# Mutations in a nanobody against the endonuclease RelE

The target was RelE, the mRNA-degrading endonuclease of the RelBE toxin-antitoxin system from Actinomycetes.

Target sequence: MSESRTSGPYRVVLSSAAVRSLHKVPPRIAEALVTFAFVALADNPQRRGKRLVAEFAGLWSARRGDYRIIYEIDDEVRVVGIVRVAHRSEAYRAP

Starting nanobody, numbered sequentially along the chain: QVQLQESGGGLVQPGGSLRLSCAASGRTLSDSQVSWFRQAPGKEREFVATAILILGLAFYADSVQGRFTVSRDNAKNTVYLQMNSLKPEDTAVYYCAIPGDGDRRWGSGYWGQGTQVTVSS

In silico complex, binder last:
């Protein structure tokens, strides 16, 4: 079924790496970042972030304060996959 | 191998309550993100609630905020959707869903077959 490509918000999913990152962030900040992902990115992930290039091609980045949310968009199933959450100084480092 | 089964739906009068269950086999829900969706006849599927169990966070659609609550029973590997103050507009088939296996294999995930909720006088 392709009902996930119709209108409506995207389903947001956190990777295990994203969950581990959020455990290391102060609880208030982690809550704010997750709220942004489940509200703003779910609504319009293409508008809220920038497409990345080079070795990060296929990924997107959204800014929230000093933090970056790195994500993928799968339009076929209407999913926003949160790959990583990191401080801006570390957001684009290779794992 | 991973299977989800919703239950607890039924016919209820406006203002009434129901508790839906989402039971899983083949995967432990306590480390998962569990979402509830619903679909009414002739309408597109809509988001109802998400619980990010490992972080202890839950989010709700505006239309159900304050009336619906997500909870869990880890011993039974089950997530619940408590629905209070039900309205005719809540009539729909309710589905639970979890992410697919592995990181960055987002796919459609795993979905139950749904349970019907009908709110009618």
């Amino acid at each position: 079924m392709s009902e996930s490509r119709t209108s409506g918000p995207y389903r947001v999913v956190l990777s295990s790496a994203a969950v581990r990152s959020l455990h290391k962030v102060p609880p208030r900040i982690a809550e704010a970042l997750v709220t942004f992902a489940f509200v703003a990115l779910a609504d319009n992930p293409q508008r809220r972030g920038k497409r990345l290039v080079a070795e990060f091609a296929g990924l997107w980045s959204a800014r929230r304060g000093d933090y970056r949310i790195i994500y993928e968009i799968d339009d076929e199933v209407r999913v926003v996959g949160i790959v990583r959450v990191a401080h801006r100084s570390e957001a684009y480092r290779a794992p | 191998q991973v299977q989800l089964q919703e239950s607890g739906g039924g016919l209820v009068q406006p203002g009434g309550s129901l508790r839906l269950s989402c039971a899983a086999s083949g995967r432990t829900l306590s480390d998962s993100q569990v979402s509830w969706f619903r679909q009414a006849p002739g309408k597109e599927r809509e988001f109802v609630a998400t619980a990010i169990l490992i972080l202890g966070l839950a989010f709700y659609a505006d239309s159900v905020q304050g009336r619906f609550t997500v909870s869990r029973d880890n011993a039974k590997n089950t997530v619940y959707l408590q629905m209070n103050s039900l309205k005719p507009e809540d009539t729909a088939v309710y589905y639970c869903a979890i992410p697919g296996d592995g990181d960055r294999r987002w796919g459609s995930g795993y979905w139950g077959q749904g349970t019907q909720v009908t709110v009618s006088s």

All structures and binding effects were computed rather than measured, and would need confirming by experiment.

## 1. T50I, D103F, R104Y

Together, T50I, D103F and R104Y loosened the binder's predicted hold. In the starting reference, Thr50 lay against target Phe38, Asp103 hydrogen-bonded to target Ser16, and Arg104 formed a salt bridge with target Glu72. The variant could not be placed reliably, so no single mutation could be blamed.

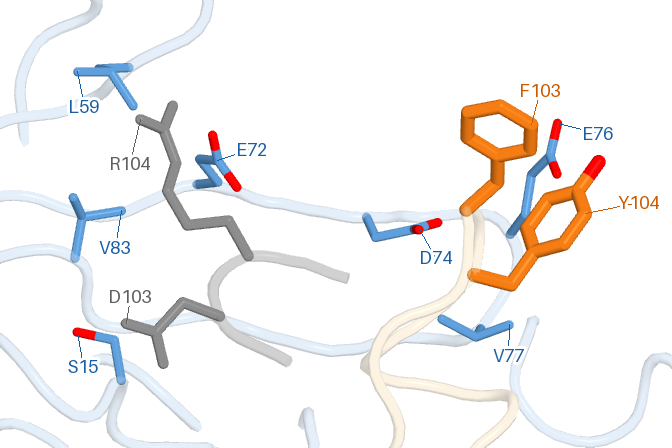
D103F and R104Y laid onto the reference pose near target Ser15, Glu72 and Val83, with old side chains gray, new ones orange and target residues blue. These views use one predicted model apiece and draw its polar contacts as dashes; the text goes by what most predictions agree on, which may be fewer bonds.

## 2. L55T

Under L55T, predicted affinity rose sharply, and this variant became the reference. In CDR2, Leu55 had touched target His23, whereas Thr55 met target Ala30 and Val34 in a shifted pose. Binder Asp31 gained a hydrogen bond to target His23, and binder Ile54 and Phe59 reached target Leu22 and Phe38, respectively. The smaller side chain may have let the loop settle against the target's helices.

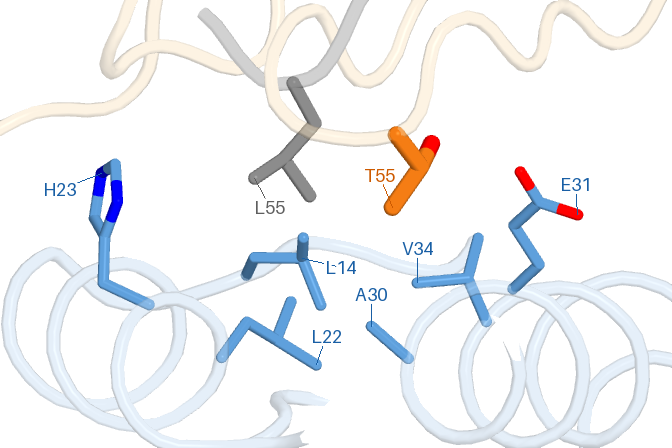
L55T with target His23, Ala30 and Val34.

## 3. I54W, A58Y, W106L

In the I54W, A58Y, W106L variant, the modelled hold was much weaker. Ile54 had rested on target Leu22 and His23, while Ala58 only grazed the target's N-terminus. Trp106 had covered target Val13, Ser15, Val79 and Gly81 and hydrogen-bonded to Glu72. No dependable pose emerged. Leucine lacks the indole's breadth and its hydrogen-bond donor, a plausible cost that was not tested separately.

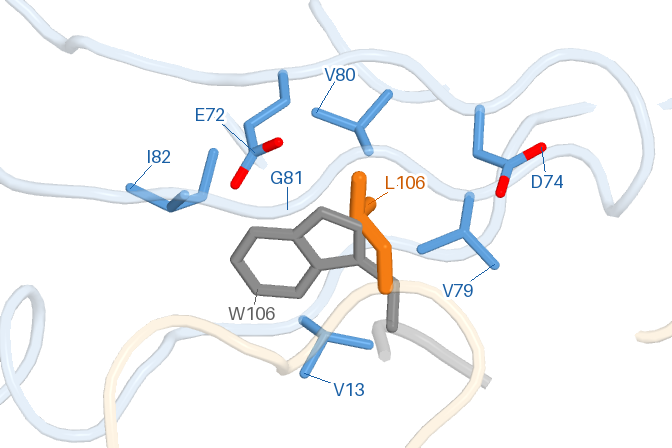
W106L with target Val13, Glu72, Val79 and Gly81.

## 4. L57N

L57N was evaluated for its effect on binding, and the prediction was strongly unfavorable. Leu57 in CDR2 had leaned on target Glu31 and Val34. The variant's placement was uncertain, but a polar amide probably made a poor partner for the valine.

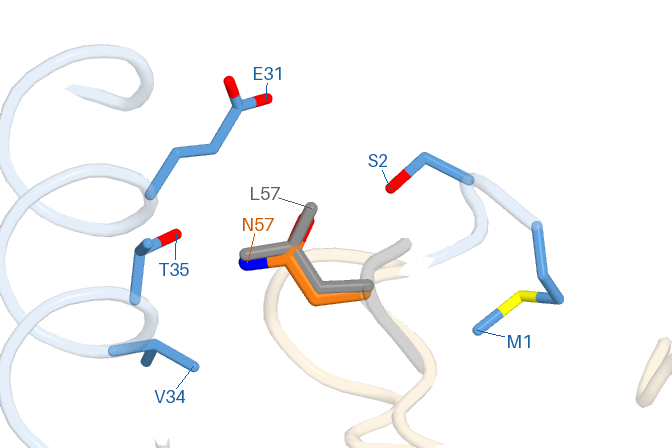
L57N laid onto the reference pose near target Glu31, Val34 and Thr35.

## 5. Q33E

The computed effect of Q33E was a looser hold. Gln33 in CDR1 had hydrogen-bonded to the backbone of target Val12 and Leu14. Glu33 touched target Val13 but kept only the Leu14 bond, and binder Ile52 lost contact with that leucine. Glutamate's side chain cannot donate a hydrogen bond as glutamine's can, which may explain the loss.

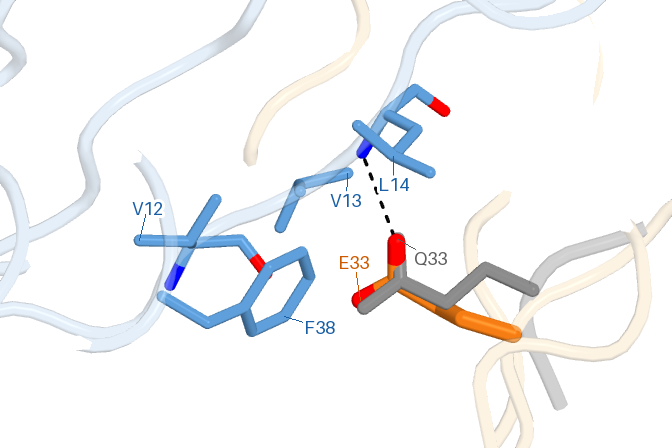
Q33E with target Val12, Val13 and Leu14.

## 6. P99Y

Under P99Y, predicted affinity fell. Like Pro99, the new CDR3 tyrosine sat against target Val13, and it added a hydrogen bond to target Arg11. However, binder Ile52 came away from target Leu14, suggesting that the larger ring disturbed the fit.

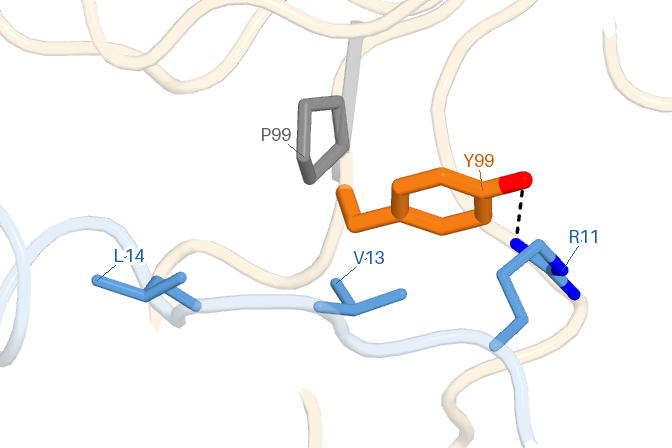
P99Y with target Arg11, Val13 and Leu14.

## 7. S32N, Q33E, T55L

In the S32N, Q33E, T55L variant, the predicted hold was far weaker. Ser32 had no stable partner, but Gln33 had bonded to the target backbone and Thr55 had touched target Ala30 and Val34. No reliable pose was found. Repeating Q33E while undoing L55T probably contributed, and the effect of S32N remained unknown.

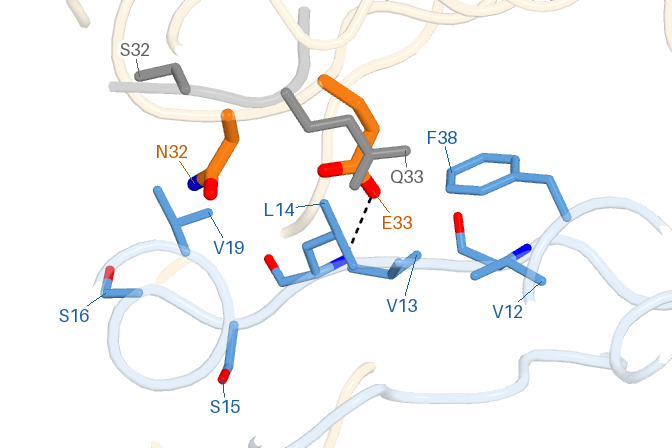
Q33E and S32N with target Val12, Leu14 and Ser16.

## 8. S32Y

For S32Y, the computed effect on binding was favorable, and the mutation joined L55T in the reference. Ser32 in CDR1 had made no lasting contact, whereas Tyr32 lay against target Ser16. The ring apparently spanned a gap that serine could not, outweighing the lost contact between binder Thr55 and target Val34.

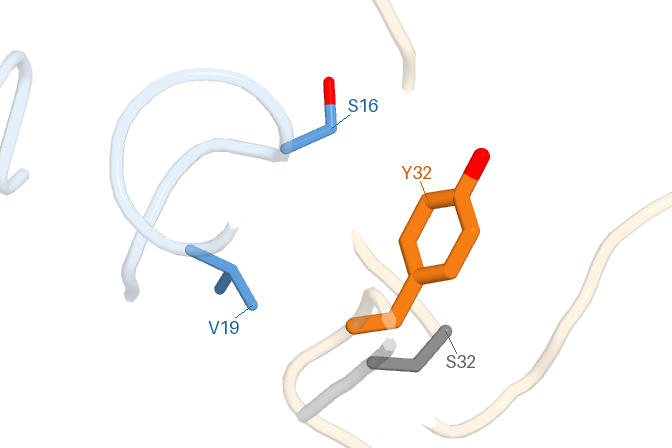
S32Y with target Ser16 and Val19.

## 9. Q33E, P99N, D103G

Combining Q33E, P99N and D103G made the predicted hold much looser. Glu33 reached target Phe38 but again lacked glutamine's bond to the Val12 backbone. Asn99 kept proline's contact with target Val13 and bonded to Arg11. Asp103 had no steady partner by then, and Gly103 only brushed target Glu72 and Asp74. The missing backbone bond likely mattered, though the three effects could not be separated.

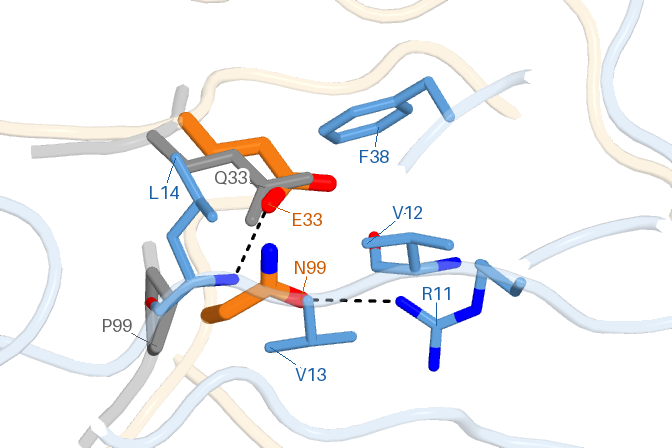
Q33E and P99N with target Arg11, Val13, Leu14 and Phe38.

## 10. L57T

Under L57T, modelled affinity dropped steeply. Leu57 had touched both target Glu31 and Val34, but Thr57 reached only Glu31. Together with L57N, this suggested that the position needed a nonpolar side chain long enough to cover the valine.

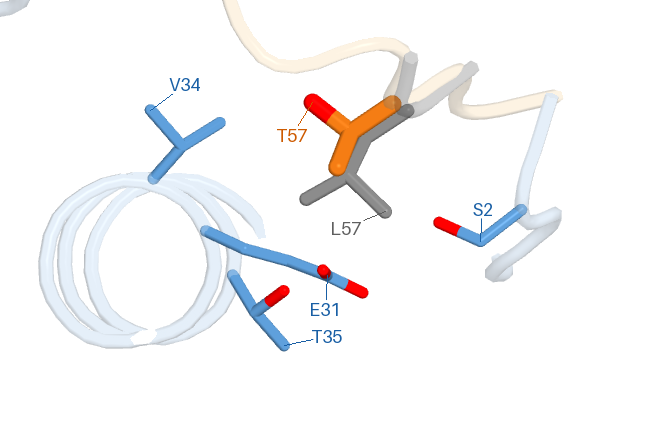
L57T with target Glu31 and Val34.

## 11. R104E

In the R104E variant, the expected hold was much weaker. Arg104 in CDR3 had paired with target Glu72, while Glu104 found no stable partner. Reversing the charge removed the salt bridge and may have introduced repulsion. A new contact between binder Gln33 and target Phe38 did not compensate.

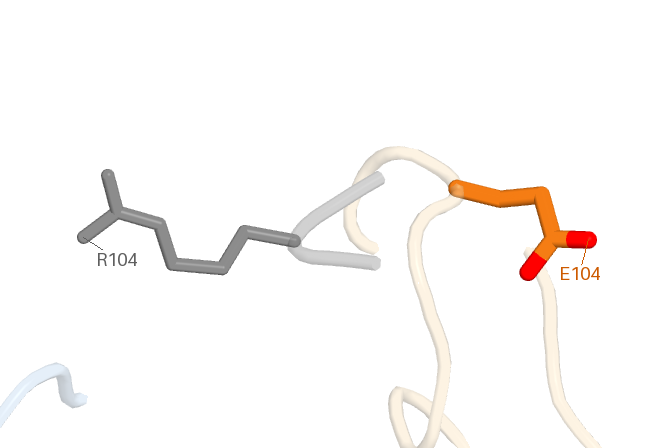
R104E with the old binder laid onto the new pose and no target residue close enough to draw.

## 12. D31N, T55I, G109Y

D31N, T55I and G109Y were evaluated together, the binding prediction was favorable, and all three entered the reference. Thr55 had touched only target Ala30, whereas Ile55 also reached Leu22 and Val34, a nonpolar patch suited to its hydrocarbon. In CDR3, Tyr109 hydrogen-bonded to target Arg11, where glycine had made no steady contact. Asn31 gave up aspartate's bond to target His23 and merely grazed Val19.

Elsewhere, binder Ile54 gained target Val19, and binder Ile52 lost target Val34. Both the fuller packing and the new hydrogen bond could have helped, but neither was isolated.

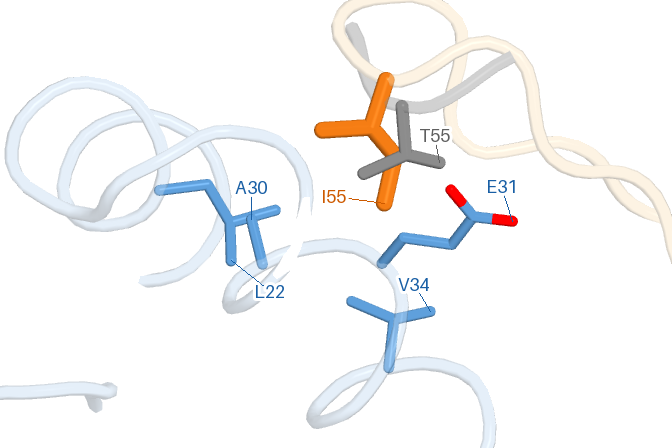
T55I with target Leu22, Ala30 and Val34.

## 13. F59T

F59T loosened the predicted hold. The ring of Phe59 in CDR2 had spanned target Val34, Thr35 and Phe38, and Thr59 retained only Phe38. Binder Leu57 traded target Glu31 for Phe38, and binder Arg104 regained its salt bridge to target Glu72. Those gains apparently counted for less than broad coverage of the helix.

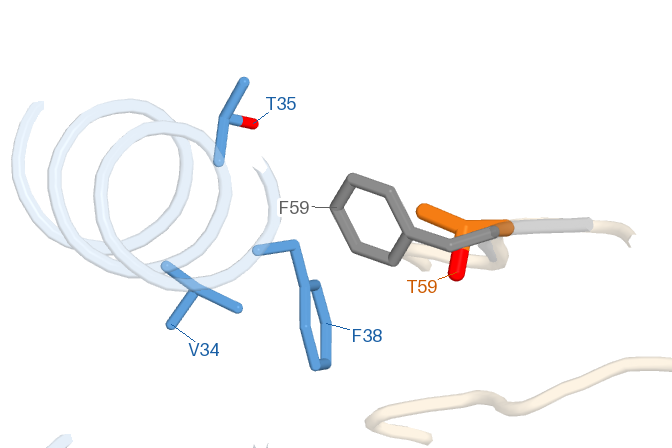
F59T with target Val34, Thr35 and Phe38.

## 14. T50F

Under T50F, computed affinity fell sharply. Thr50 in CDR2 had touched target Phe38, and Phe50 added Val34. Several other contacts formed too, but binder Ile54 lost target Val19 and Leu22, and binder Ile55 lost target Ala30. The bulky ring may have levered the loop's tip off its nonpolar patch.

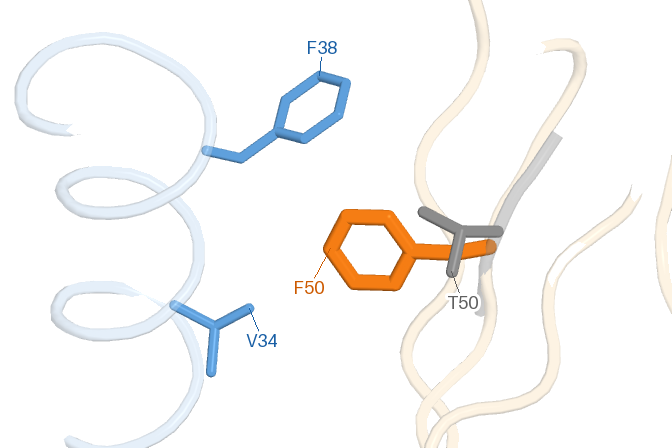
T50F with target Val34 and Phe38.

## 15. R105T

In the R105T variant, the predicted hold was essentially unchanged, and the reference was kept. Neither arginine nor threonine engaged the target steadily at this CDR3 position, which probably explains the tolerance.

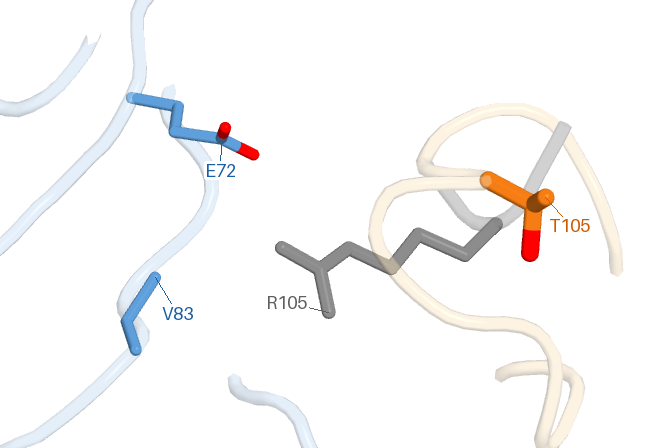
R105T with target Glu72 and Val83.

## 16. L57Q, F59M, R105G

For L57Q, F59M and R105G together, the binding prediction was unfavorable. Gln57 kept leucine's contacts with target Glu31 and Val34 and added a hydrogen bond to Thr35. Met59 held target Phe38 but lost the ring's contacts with Val34 and Thr35, while binder position 105 stayed unengaged. One new polar bond seemingly did not repay the reduced nonpolar coverage.

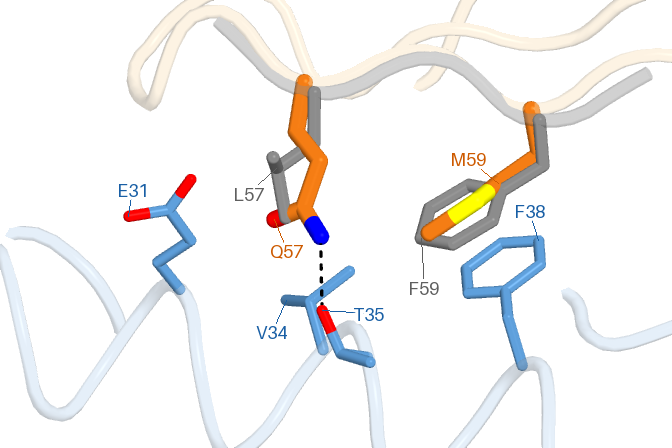
L57Q and F59M with target Glu31, Val34, Thr35 and Phe38.

## 17. Y32V, R104V, G107L

The modelled effect of Y32V, R104V and G107L was a looser hold. Val32 lost tyrosine's contact with target Ser16 and scarcely reached Val19. Arg104 had no stable partner in this reference, and Val104 only skimmed target Glu72. Leu107 pressed on target Val77, which glycine had just grazed, but binder Ile54 lost target Val19 and Leu22. The losses in CDR1 and CDR2 plausibly outweighed that gain.

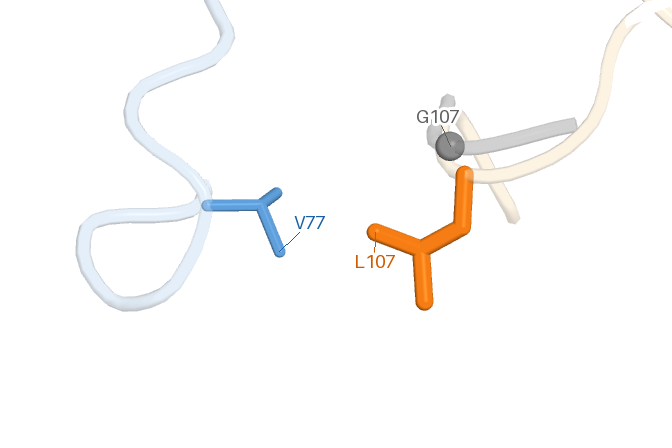
G107L with target Val77.

## 18. N31D, I55R, L57R

Under N31D, I55R and L57R, predicted affinity dropped greatly. Arg55 left isoleucine's patch of target Leu22, Ala30 and Val34 for Pro27. Arg57 exchanged leucine's contacts with target Glu31 and Val34 for a hydrogen bond to Thr35. Binder position 31 stayed peripheral, the backbone of binder Ser30 bonded to target His23, and binder Ile54 lost target Val19. Two long, charged side chains probably suited this largely nonpolar surface poorly.

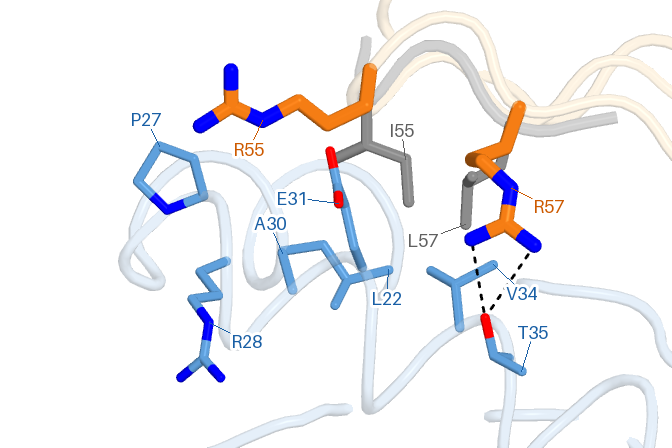
I55R and L57R with target Leu22, Pro27, Val34 and Thr35.

## The final design

Variant 12 was the best overall, with far better predicted binding than the start and a confidently modelled interface. It differed from the starting nanobody by D31N, S32Y, L55I and G109Y.

Final sequence: QVQLQESGGGLVQPGGSLRLSCAASGRTLSNYQVSWFRQAPGKEREFVATAILIIGLAFYADSVQGRFTVSRDNAKNTVYLQMNSLKPEDTAVYYCAIPGDGDRRWGSYYWGQGTQVTVSS

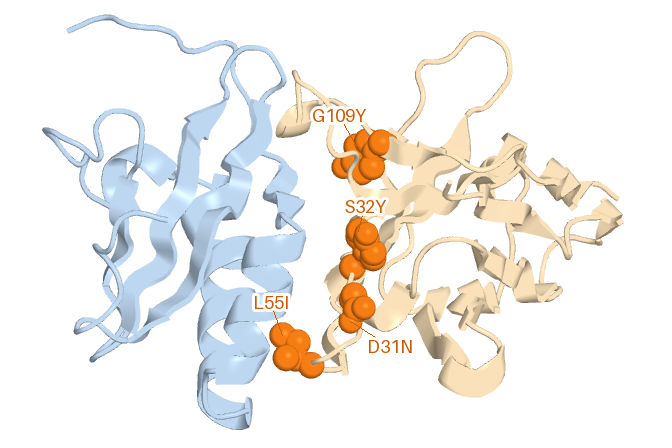
The final complex, with the target pale blue, the binder pale orange and the side chains that differ from the start as orange spheres.

## What this target wants from a binder

Against the target's helices, the predictions favored a nonpolar CDR2. Binder Ile54 and Ile55 covered the patch around target Leu22, while binder Leu57 and the ring of Phe59 covered the region of target Val34. Shape seemed to matter as well as polarity: threonine outperformed leucine at binder position 55 and phenylalanine at position 50.

Along the target's strands, the favored binder kept the Gln33 amide for two backbone hydrogen bonds, a compact Pro99 on target Val13, and the broad Trp106 ring bonded to target Glu72. Tyrosine at binder position 32 helped, apparently by reaching target Ser16. Binder Tyr109 bonded to target Arg11, though it was tested only in combination.

The predictions argued against glutamate at binder positions 33 and 104, bulky rings at 50 and 99, short polar side chains at 57 and 59, and a pair of arginines at 55 and 57. They seldom favored a new contact that cost existing nonpolar packing or a backbone hydrogen bond.